# Designing a nanobody against a DUF3888 protein

The target is a DUF3888 domain-containing protein from Bacillaceae.

Target sequence: MKRYIIIGMSMLMLSSSLFFKEARAYNRDSKDFPQFSQSSKDNHQLYGYFFLDLFQDEIFQSIKEYYNDSTINGYATPWWQKYDMVRITQGNSHKDIKGFSYVLKITLLPSNGNGKIFGTDTLYFAVEPMRINKQNLPKNLPAIKLIKYDHKEAPTKK

Starting nanobody, numbered sequentially like the target: QVQLVESGGGSVQAGGSLRLSCAASGRTSRISIMAWFRQAPGKERENVAVIITNIGETYYAESVKGRFTISRDNAKNTVYLQMNSLKPEDTAVYYCAAPEPSPFGGSPRDPKEYWGQGTQVTVSS

Co-folded model of the target and the binder:
């Protein structure tokens, strides 16, 4: 009885100390503090880039698997929907989404280093933020999973 | 590295037409998309039309659909905006623009975008 209680309290205290230290890193210097745009469009575009940065490995892997073309190394932004290239909605009980809190809809144009556009592609990911940075996840419950790949082929240039 | 130069702006009566040109020069082989944007006084810049290079696939803002046509000269790195049935609300500075594709594994927070200096279009009643 005494040994279990002592060990449990020590681990909790250490975890709380580390968490509190990281939470205090927030910058409060008003001269160097980032300014926040009043523009809803600018903010929406930045959310899109934030999600692209967060999931770049999963996005690139999905594109490589779809095309099987090693020359693809980048993407162009769909400028007709520049502010809405990433959309998000809540997850539901559908079998491919069950166990994930969100679905992302990402539109981009895979490209190579020489300006070739391979298509206008829309990728749908099921995402569970609570599983990001978790170890030893079940294979059927990753933090992010591709659930649909819609390809609209760019007309061919020869 | 890439320079974009607009031309063809000016003043016209409502119902008239103008043709804008955008000439691209420099290292244009990486340019996959060219676009027109416009900014009216007191408003945010908005997309007008987009063309995907080499193929002519096009996209238009709803406000200009059926009146404006974006096209590209395949022999030159030049994009056009044919503007017909012009309205006073089309009055704006028109910008030609082209993004560079972003590499995977790089940061999209600093994407390379090329913008022209703009050309004024004024449509009077």
């Amino acid at each position: 009885m005494k040994r279990y209680i002592i060990i449990g309290m020590s681990m909790l205290m250490l975890s709380s100390s580390l968490f509190f230290k990281e939470a205090r890193a927030y910058n409060r210097d008003s001269k160097d503090f980032p300014q926040f745009s009043q523009s809803s469009k600018d903010n929406h575009q930045l959310y899109g880039y934030f999600f692209l940065d967060l999931f770049q490995d999963e996005i690139f892997q999905s594109i490589k698997e779809y095309y099987n073309d090693s020359t693809i190394n980048g993407y162009a932004t769909p400028w007709w929907q520049k502010y809405d290239m990433v959309r998000i909605t809540q997850g539901n009980s559908h079998k491919d989404i069950k166990g994930f809190s969100y679905v992302l809809k990402i539109t981009l144009l895979p490209s190579n280093g020489n300006g070739k556009i391979f298509g206008t592609d829309t990728l749908y990911f099921a995402v569970e933020p609570m599983r990001i940075n978790k170890q030893n996840l079940p294979k059927n419950l990753p933090a992010i999973k591709l659930i649909k790949y819609d390809h609209k082929e760019a007309p061919t240039k020869k | 590295q890439v320079q974009l130069v607009e031309s063809g702006g000016g003043s016209v009566q409502a119902g008239g037409s103008l043709r804008l040109s955008c000439a691209a020069s420099g290292r244009t082989s990486r340019i996959s998309i060219m676009a027109w944007f416009r900014q009216a006084p007191g408003k945010e810049r908005e997309n007008v039309a987009v063309i995907i290079t080499n193929i002519g696939e096009t996209y238009y803002a709803e406000s200009v659909k059926g009146r404006f046509t974006i096209s590209r000269d395949n022999a030159k790195n030049t994009v056009y905006l044919q503007m017909n049935s012009l309205k006073p609300e089309d009055t704006a500075v028109y910008y030609c623009a082209a993004p560079e594709p972003s590499p995977f594994g790089g940061s999209p927070r600093d994407p390379k975008e090329y913008w022209g200096q703009g050309t004024q279009v004024t449509v009077s009643s």

All structures and all effects on binding described here are computed, not measured.

## The CDR3 loop

Problem: What do P108G and E113S, both in CDR3, do to the starting design?

Solution: They are predicted to destabilize the complex severely, leaving no reliable pose. The binder's Pro108 lay against target Tyr49 and Asp53, while its Glu113 touched Trp79 and formed a salt bridge with Lys82. Lost rigidity, lost charge or both could be responsible.

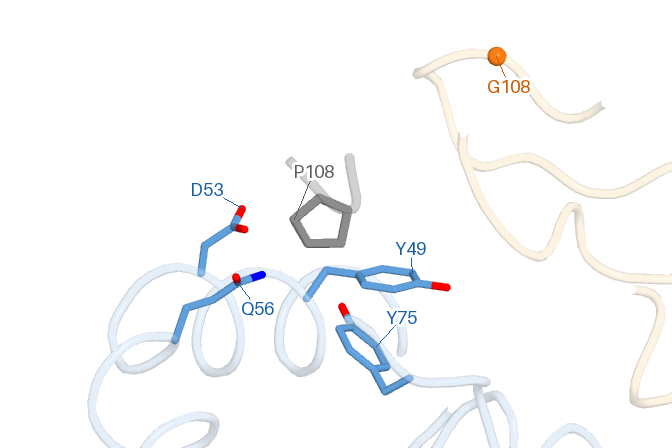
P108G overlaid on the earlier pose near Tyr49, Asp53 and Tyr75, with the old side chain gray, the new orange and target residues blue. In every panel, a dashed line is a polar contact in that particular model; a bond that most other predictions lack is treated as absent in the text.

Problem: How does E113Q fare alongside A98V, also in CDR3?

Solution: Predicted affinity is far lower, and placement becomes uncertain. Binder Ala98 only grazed target Trp79. Glutamine keeps glutamate's size but cannot form the salt bridge to target Lys82, so charge may matter, though valine could also contribute.

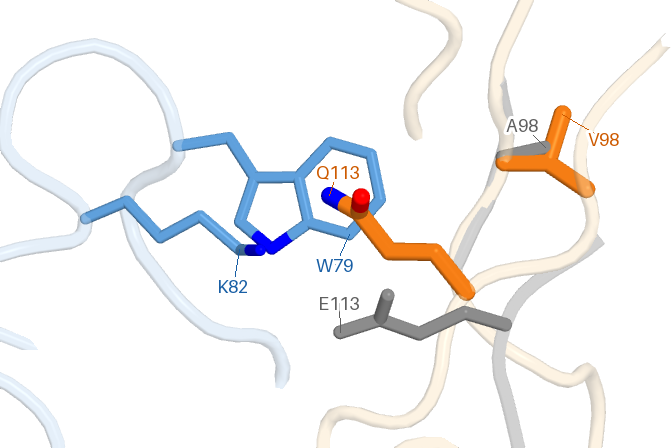
E113Q and A98V overlaid on the earlier pose near Trp79 and Lys82.

Problem: What follows from S29G in CDR1 and S102G in CDR3?

Solution: The pair comes out behind in the prediction. Binder position 29 hardly meets the target either way. Ser102 rested on target Tyr75 and shared a backbone hydrogen bond with it, whereas glycine makes no lasting contact, perhaps because it loosens the loop.

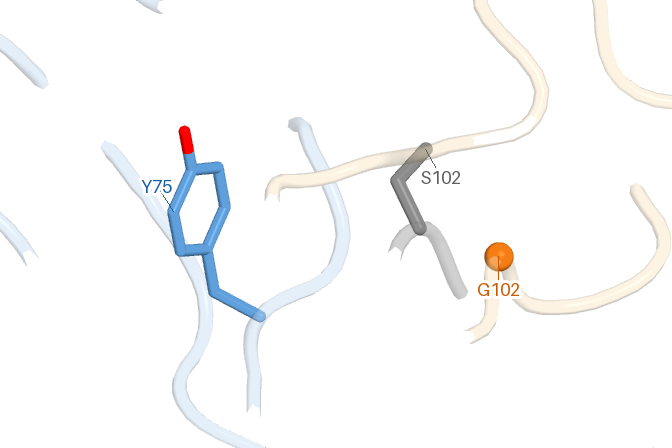
S102G beside target Tyr75.

## The Trp79 patch and the tip of CDR3

Problem: What happens with A35M in CDR1 and P99Y in CDR3?

Solution: This variant scores below the starting design. Both positions still touch target Trp79, and tyrosine also reaches Thr77. However, the pose shifts: binder Phe37 leaves Trp79, and Ser32 loses its hydrogen bond to target Gly115. The combined bulk may displace the nanobody.

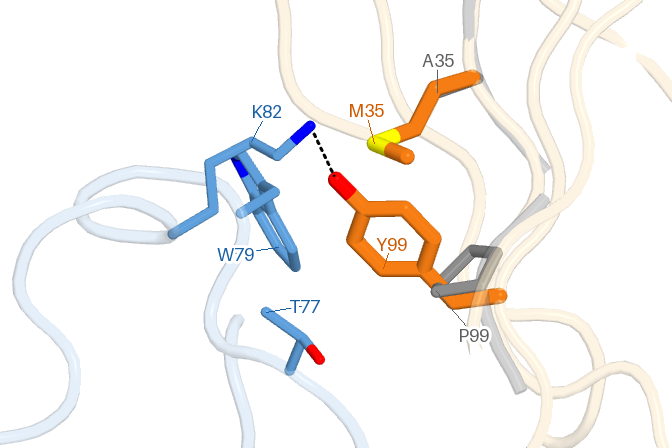
P99Y and A35M near Thr77, Trp79 and Lys82, with the old binder overlaid on the new pose.

Problem: And V50Q in CDR2 with F104V in CDR3?

Solution: They are predicted to be very damaging, with no dependable pose. Binder Val50 contacted target Trp79 and Trp80, while Phe104 nestled among Ile59, Phe60, Ile63 and the Asn73–Tyr75 strand. Polar glutamine and small valine each seem ill suited to these largely hydrophobic sites.

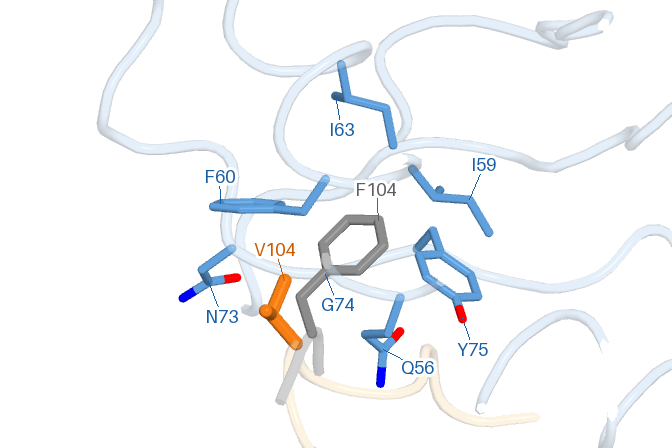
F104V among target Ile59, Phe60, Ile63 and Tyr75.

Problem: Where does A35S in CDR1, paired with G105D in CDR3, leave the design?

Solution: It falls far behind in the prediction and has no convincing pose. Binder Ala35 lay against target Trp79, and Gly105's backbone hydrogen-bonded to Gln56. Serine adds polarity beside an aromatic ring, and aspartate may restrict a turn that needs glycine.

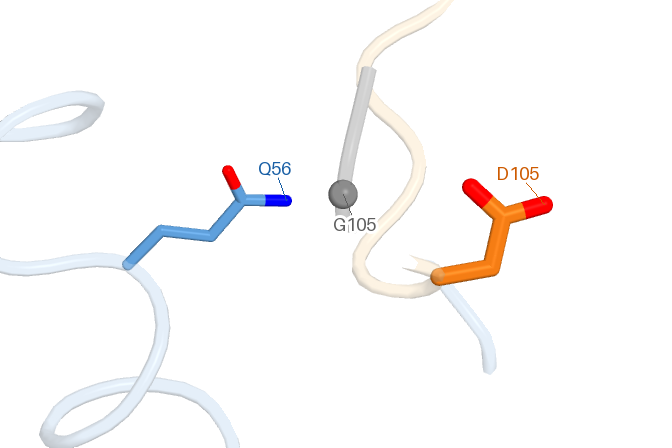
G105D beside target Gln56.

## CDR1, CDR2 and their neighbours

Problem: What is the effect of S29Y and S32W in CDR1?

Solution: Predicted affinity is lower. Binder Ser32 hydrogen-bonded to the backbone of target Gly115 and touched Ile117. Tryptophan instead bonds to Asn114's backbone and lies against Gly115 and Lys116 in a shifted pose, while Tyr29 finds no steady partner. A small residue probably fits better at 32.

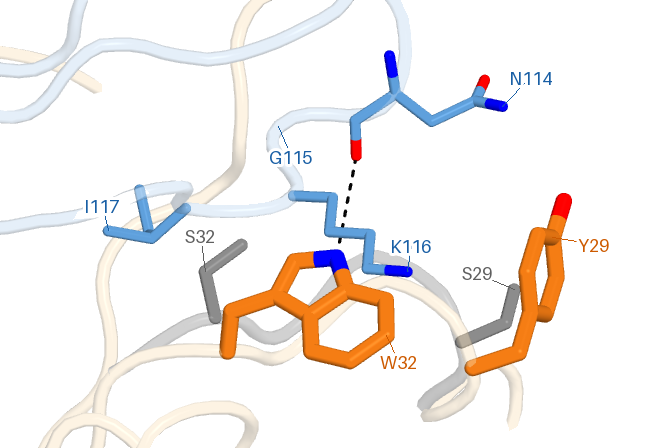
S32W and S29Y near target residues Asn114 to Ile117, with the old binder overlaid on the new pose.

Problem: What does the single CDR2 mutation N54E do?

Solution: It is predicted to destabilize the complex greatly, and no pose can be trusted. Binder Asn54 had no consistent target contact, so the contacts do not explain this. Asparagine may help shape the loop.

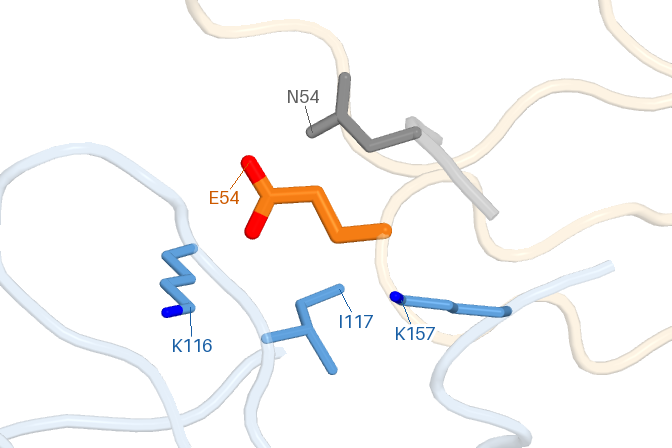
N54E near target Lys116, Ile117 and Lys157.

Problem: How do A35F in CDR1 and F104S in CDR3 perform?

Solution: They score far below the starting design, without a settled pose. The binder gains a ring that may crowd target Trp79 and loses the one that sat against Ile59, Phe60 and Ile63. Either change could account for the result.

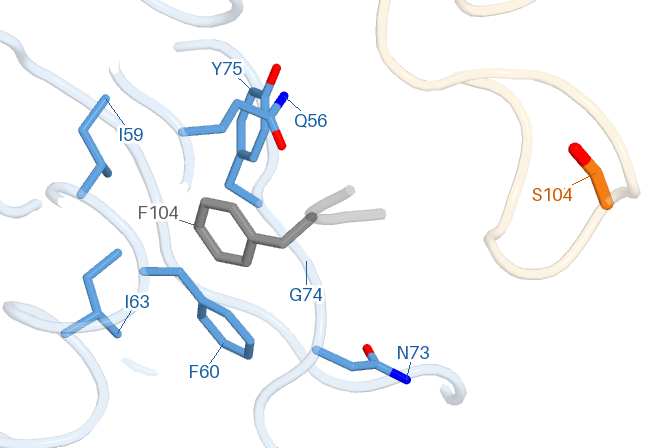
F104S overlaid on the earlier pose among Ile59, Phe60, Ile63 and Tyr75.

Problem: What comes of I55L in CDR2 and S102A in CDR3?

Solution: The pair comes out ahead in the prediction and enters the working design. Binder position 55 keeps target Ala154 and trades Pro155 for Ile117, plausibly a better hydrophobic partner. Ala102 preserves both the packing and the backbone bond with target Tyr75, so serine's hydroxyl appears dispensable.

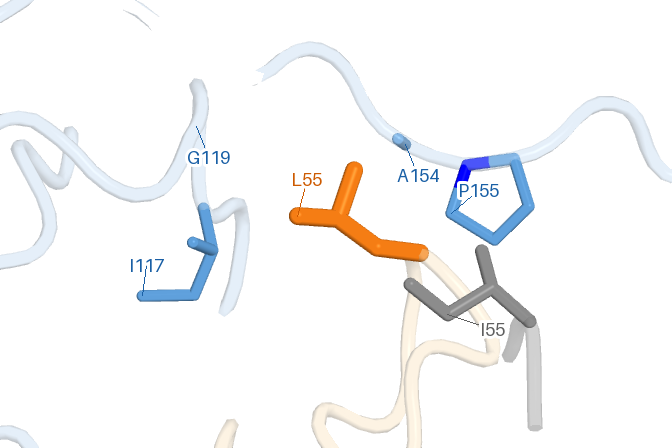
I55L near target Ile117, Ala154 and Pro155.

Problem: What if R30G in CDR1 accompanies the reversal L55I in CDR2?

Solution: The variant scores below the working design. Binder position 30 only brushes the target before and after, while Ile55 keeps target Ala154 but loses Ile117. This supports leucine at 55, though R30G prevents a clean comparison.

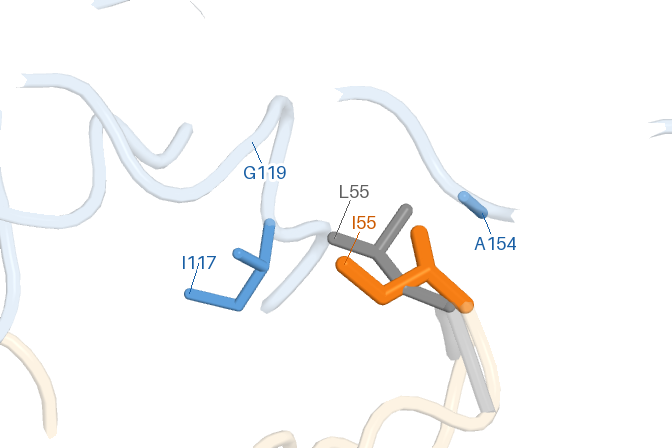
L55I near target Ile117 and Ala154.

## Around the target's tryptophans and Tyr75

Problem: How does the working design respond to Y59R in CDR2 and P99R in CDR3?

Solution: They are predicted to be tolerated, with no clear gain, and are not kept. Binder Arg99 retains target Trp79 and adds hydrogen bonds to Thr77. Arg59 still leans on target Trp80 but brings positive charge near Lys152, so gains and costs may cancel.

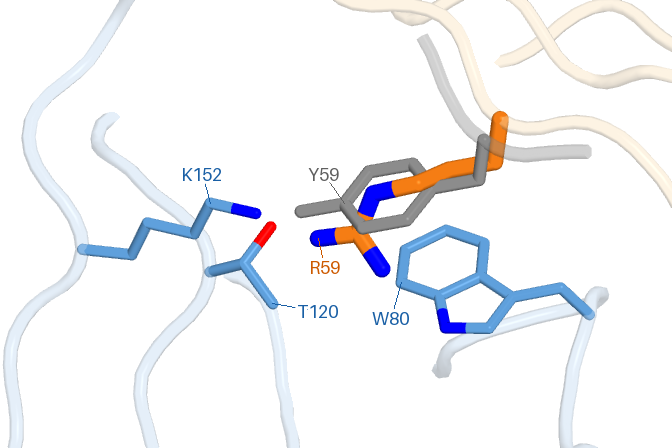
Y59R near target Trp80, Thr120 and Lys152.

Problem: What about S29G and A35Y, both in CDR1?

Solution: Predicted affinity is much lower, with no credible pose. Binder Ser29 was peripheral, so suspicion falls on tyrosine crowding target Trp79. Every replacement of Ala35 has fared poorly, although always with a second mutation.

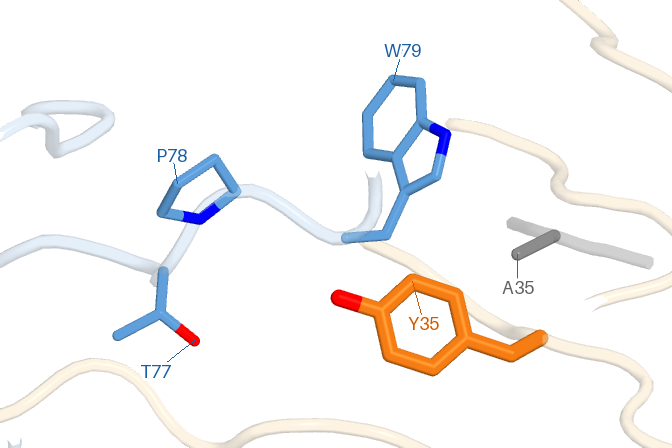
A35Y near target Thr77, Pro78 and Trp79.

Problem: What do P103S and R109S in CDR3 bring?

Solution: They are predicted to stabilize the complex and join the working design. Binder position 103 stays marginal. Arg109 lay against target Tyr49, formed a salt bridge with Asp53 and hydrogen-bonded to Tyr75. Serine gives up the packing and the bridge but hydrogen-bonds to both Asp53 and Tyr75. A compact polar group may suffice here, though P103S could share the credit.

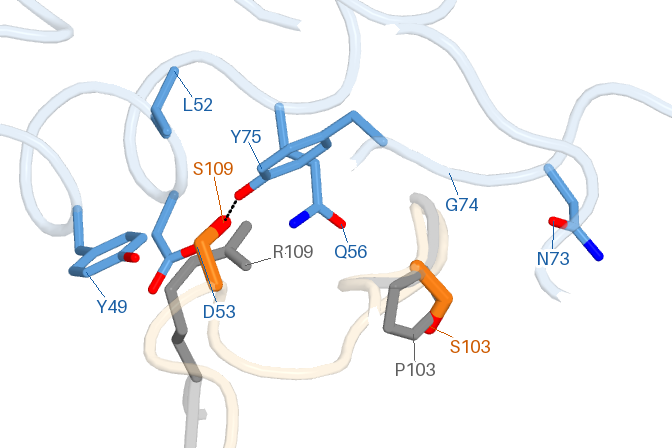
R109S and P103S near Tyr49, Asp53, Gln56 and Tyr75, with the old binder overlaid on the new pose.

Problem: What does P99L in CDR3 do alone?

Solution: It is predicted to be advantageous and is carried forward. Proline touched target Trp79, while leucine reaches Ala76 as well, and binder Ile33 moves from Ala76 to Trp79. Leucine seems to fill this hydrophobic patch better. Tyrosine and arginine, each tested with another mutation, reached toward Thr77 instead.

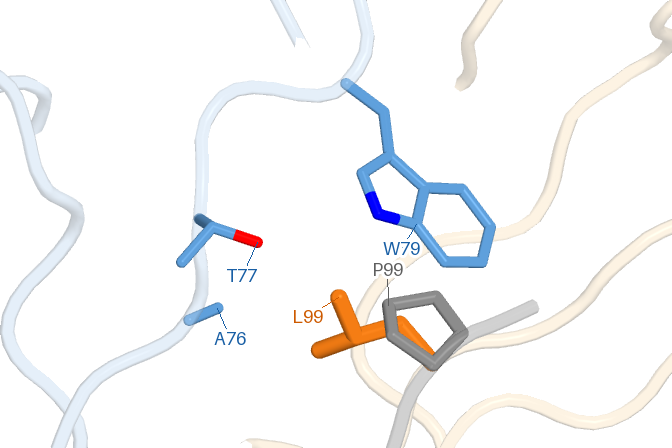
P99L near target Ala76, Thr77 and Trp79.

Problem: How do I33K in CDR1 and I52V in CDR2 compare with the working design?

Solution: They come out far behind in the prediction, with no reliable placement. Binder Ile33 rested on target Trp79, and Ile52 on target Leu109 and Ile117. Lysine may bury a charge, while valine may leave a gap.

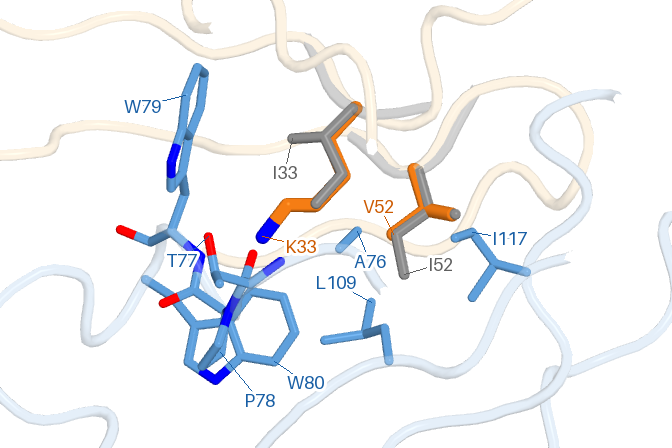
I33K and I52V overlaid on the earlier pose near target Trp79, Trp80, Leu109 and Ile117.

Problem: What is the effect of F104I in CDR3 on its own?

Solution: Predicted affinity is lower. Isoleucine keeps the backbone bond to target Asn73, still touches Phe60 and Tyr75, and adds Gln56, but it misses Ile59 and Ile63. Together with the valine and serine trials, this suggests the pocket needs phenylalanine's reach.

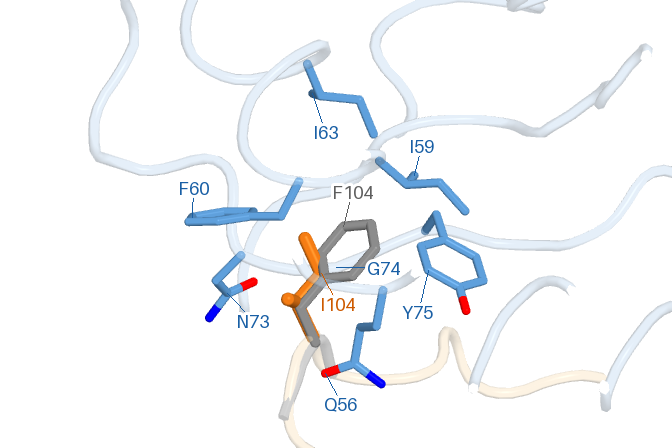
F104I among target Gln56, Ile59, Phe60, Ile63 and Tyr75.

## The whole interface

The best design carries I55L, P99L, S102A, P103S and R109S. It scores far above the start, and its interface is predicted with confidence.

Final sequence: QVQLVESGGGSVQAGGSLRLSCAASGRTSRISIMAWFRQAPGKERENVAVIITNLGETYYAESVKGRFTISRDNAKNTVYLQMNSLKPEDTAVYYCAALEPASFGGSPSDPKEYWGQGTQVTVSS

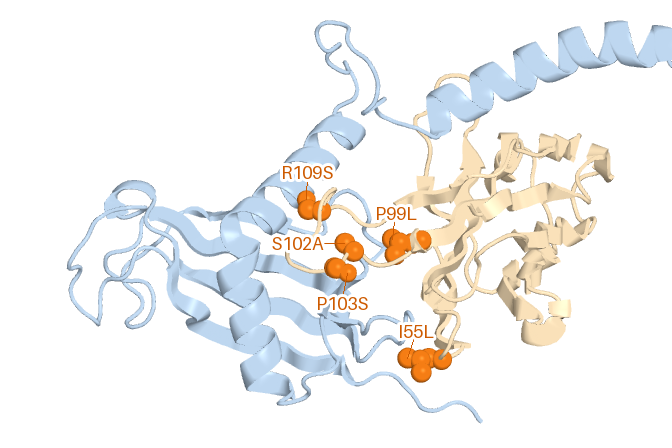
The final complex, with the target pale blue, the binder pale orange and side chains that differ from the start as orange spheres.

The predictions favor two hydrophobic anchors. Binder Phe104 fills the pocket at target Ile59, Phe60 and Ile63, while binder Ile33, Ala35, Phe37, Val50 and Leu99 surround target Trp79. Binder Ile52 and Leu55 add aliphatic packing against target Ile117.

Around these, the predictions favor small binder residues at 32, 102, 105 and 109, with Ala102 and Phe104 bonding backbone to backbone with target Tyr75 and Asn73. Binder Glu57 and Glu113 supply negative charges for target Lys152 and Lys82.

The clearest changes to avoid, each tested alone, are F104I and N54E. Paired mutations also argue, less directly, against replacing Ala35, putting polar residues at 33 or 50, using glycine at 102 or 108, and neutralizing Glu113.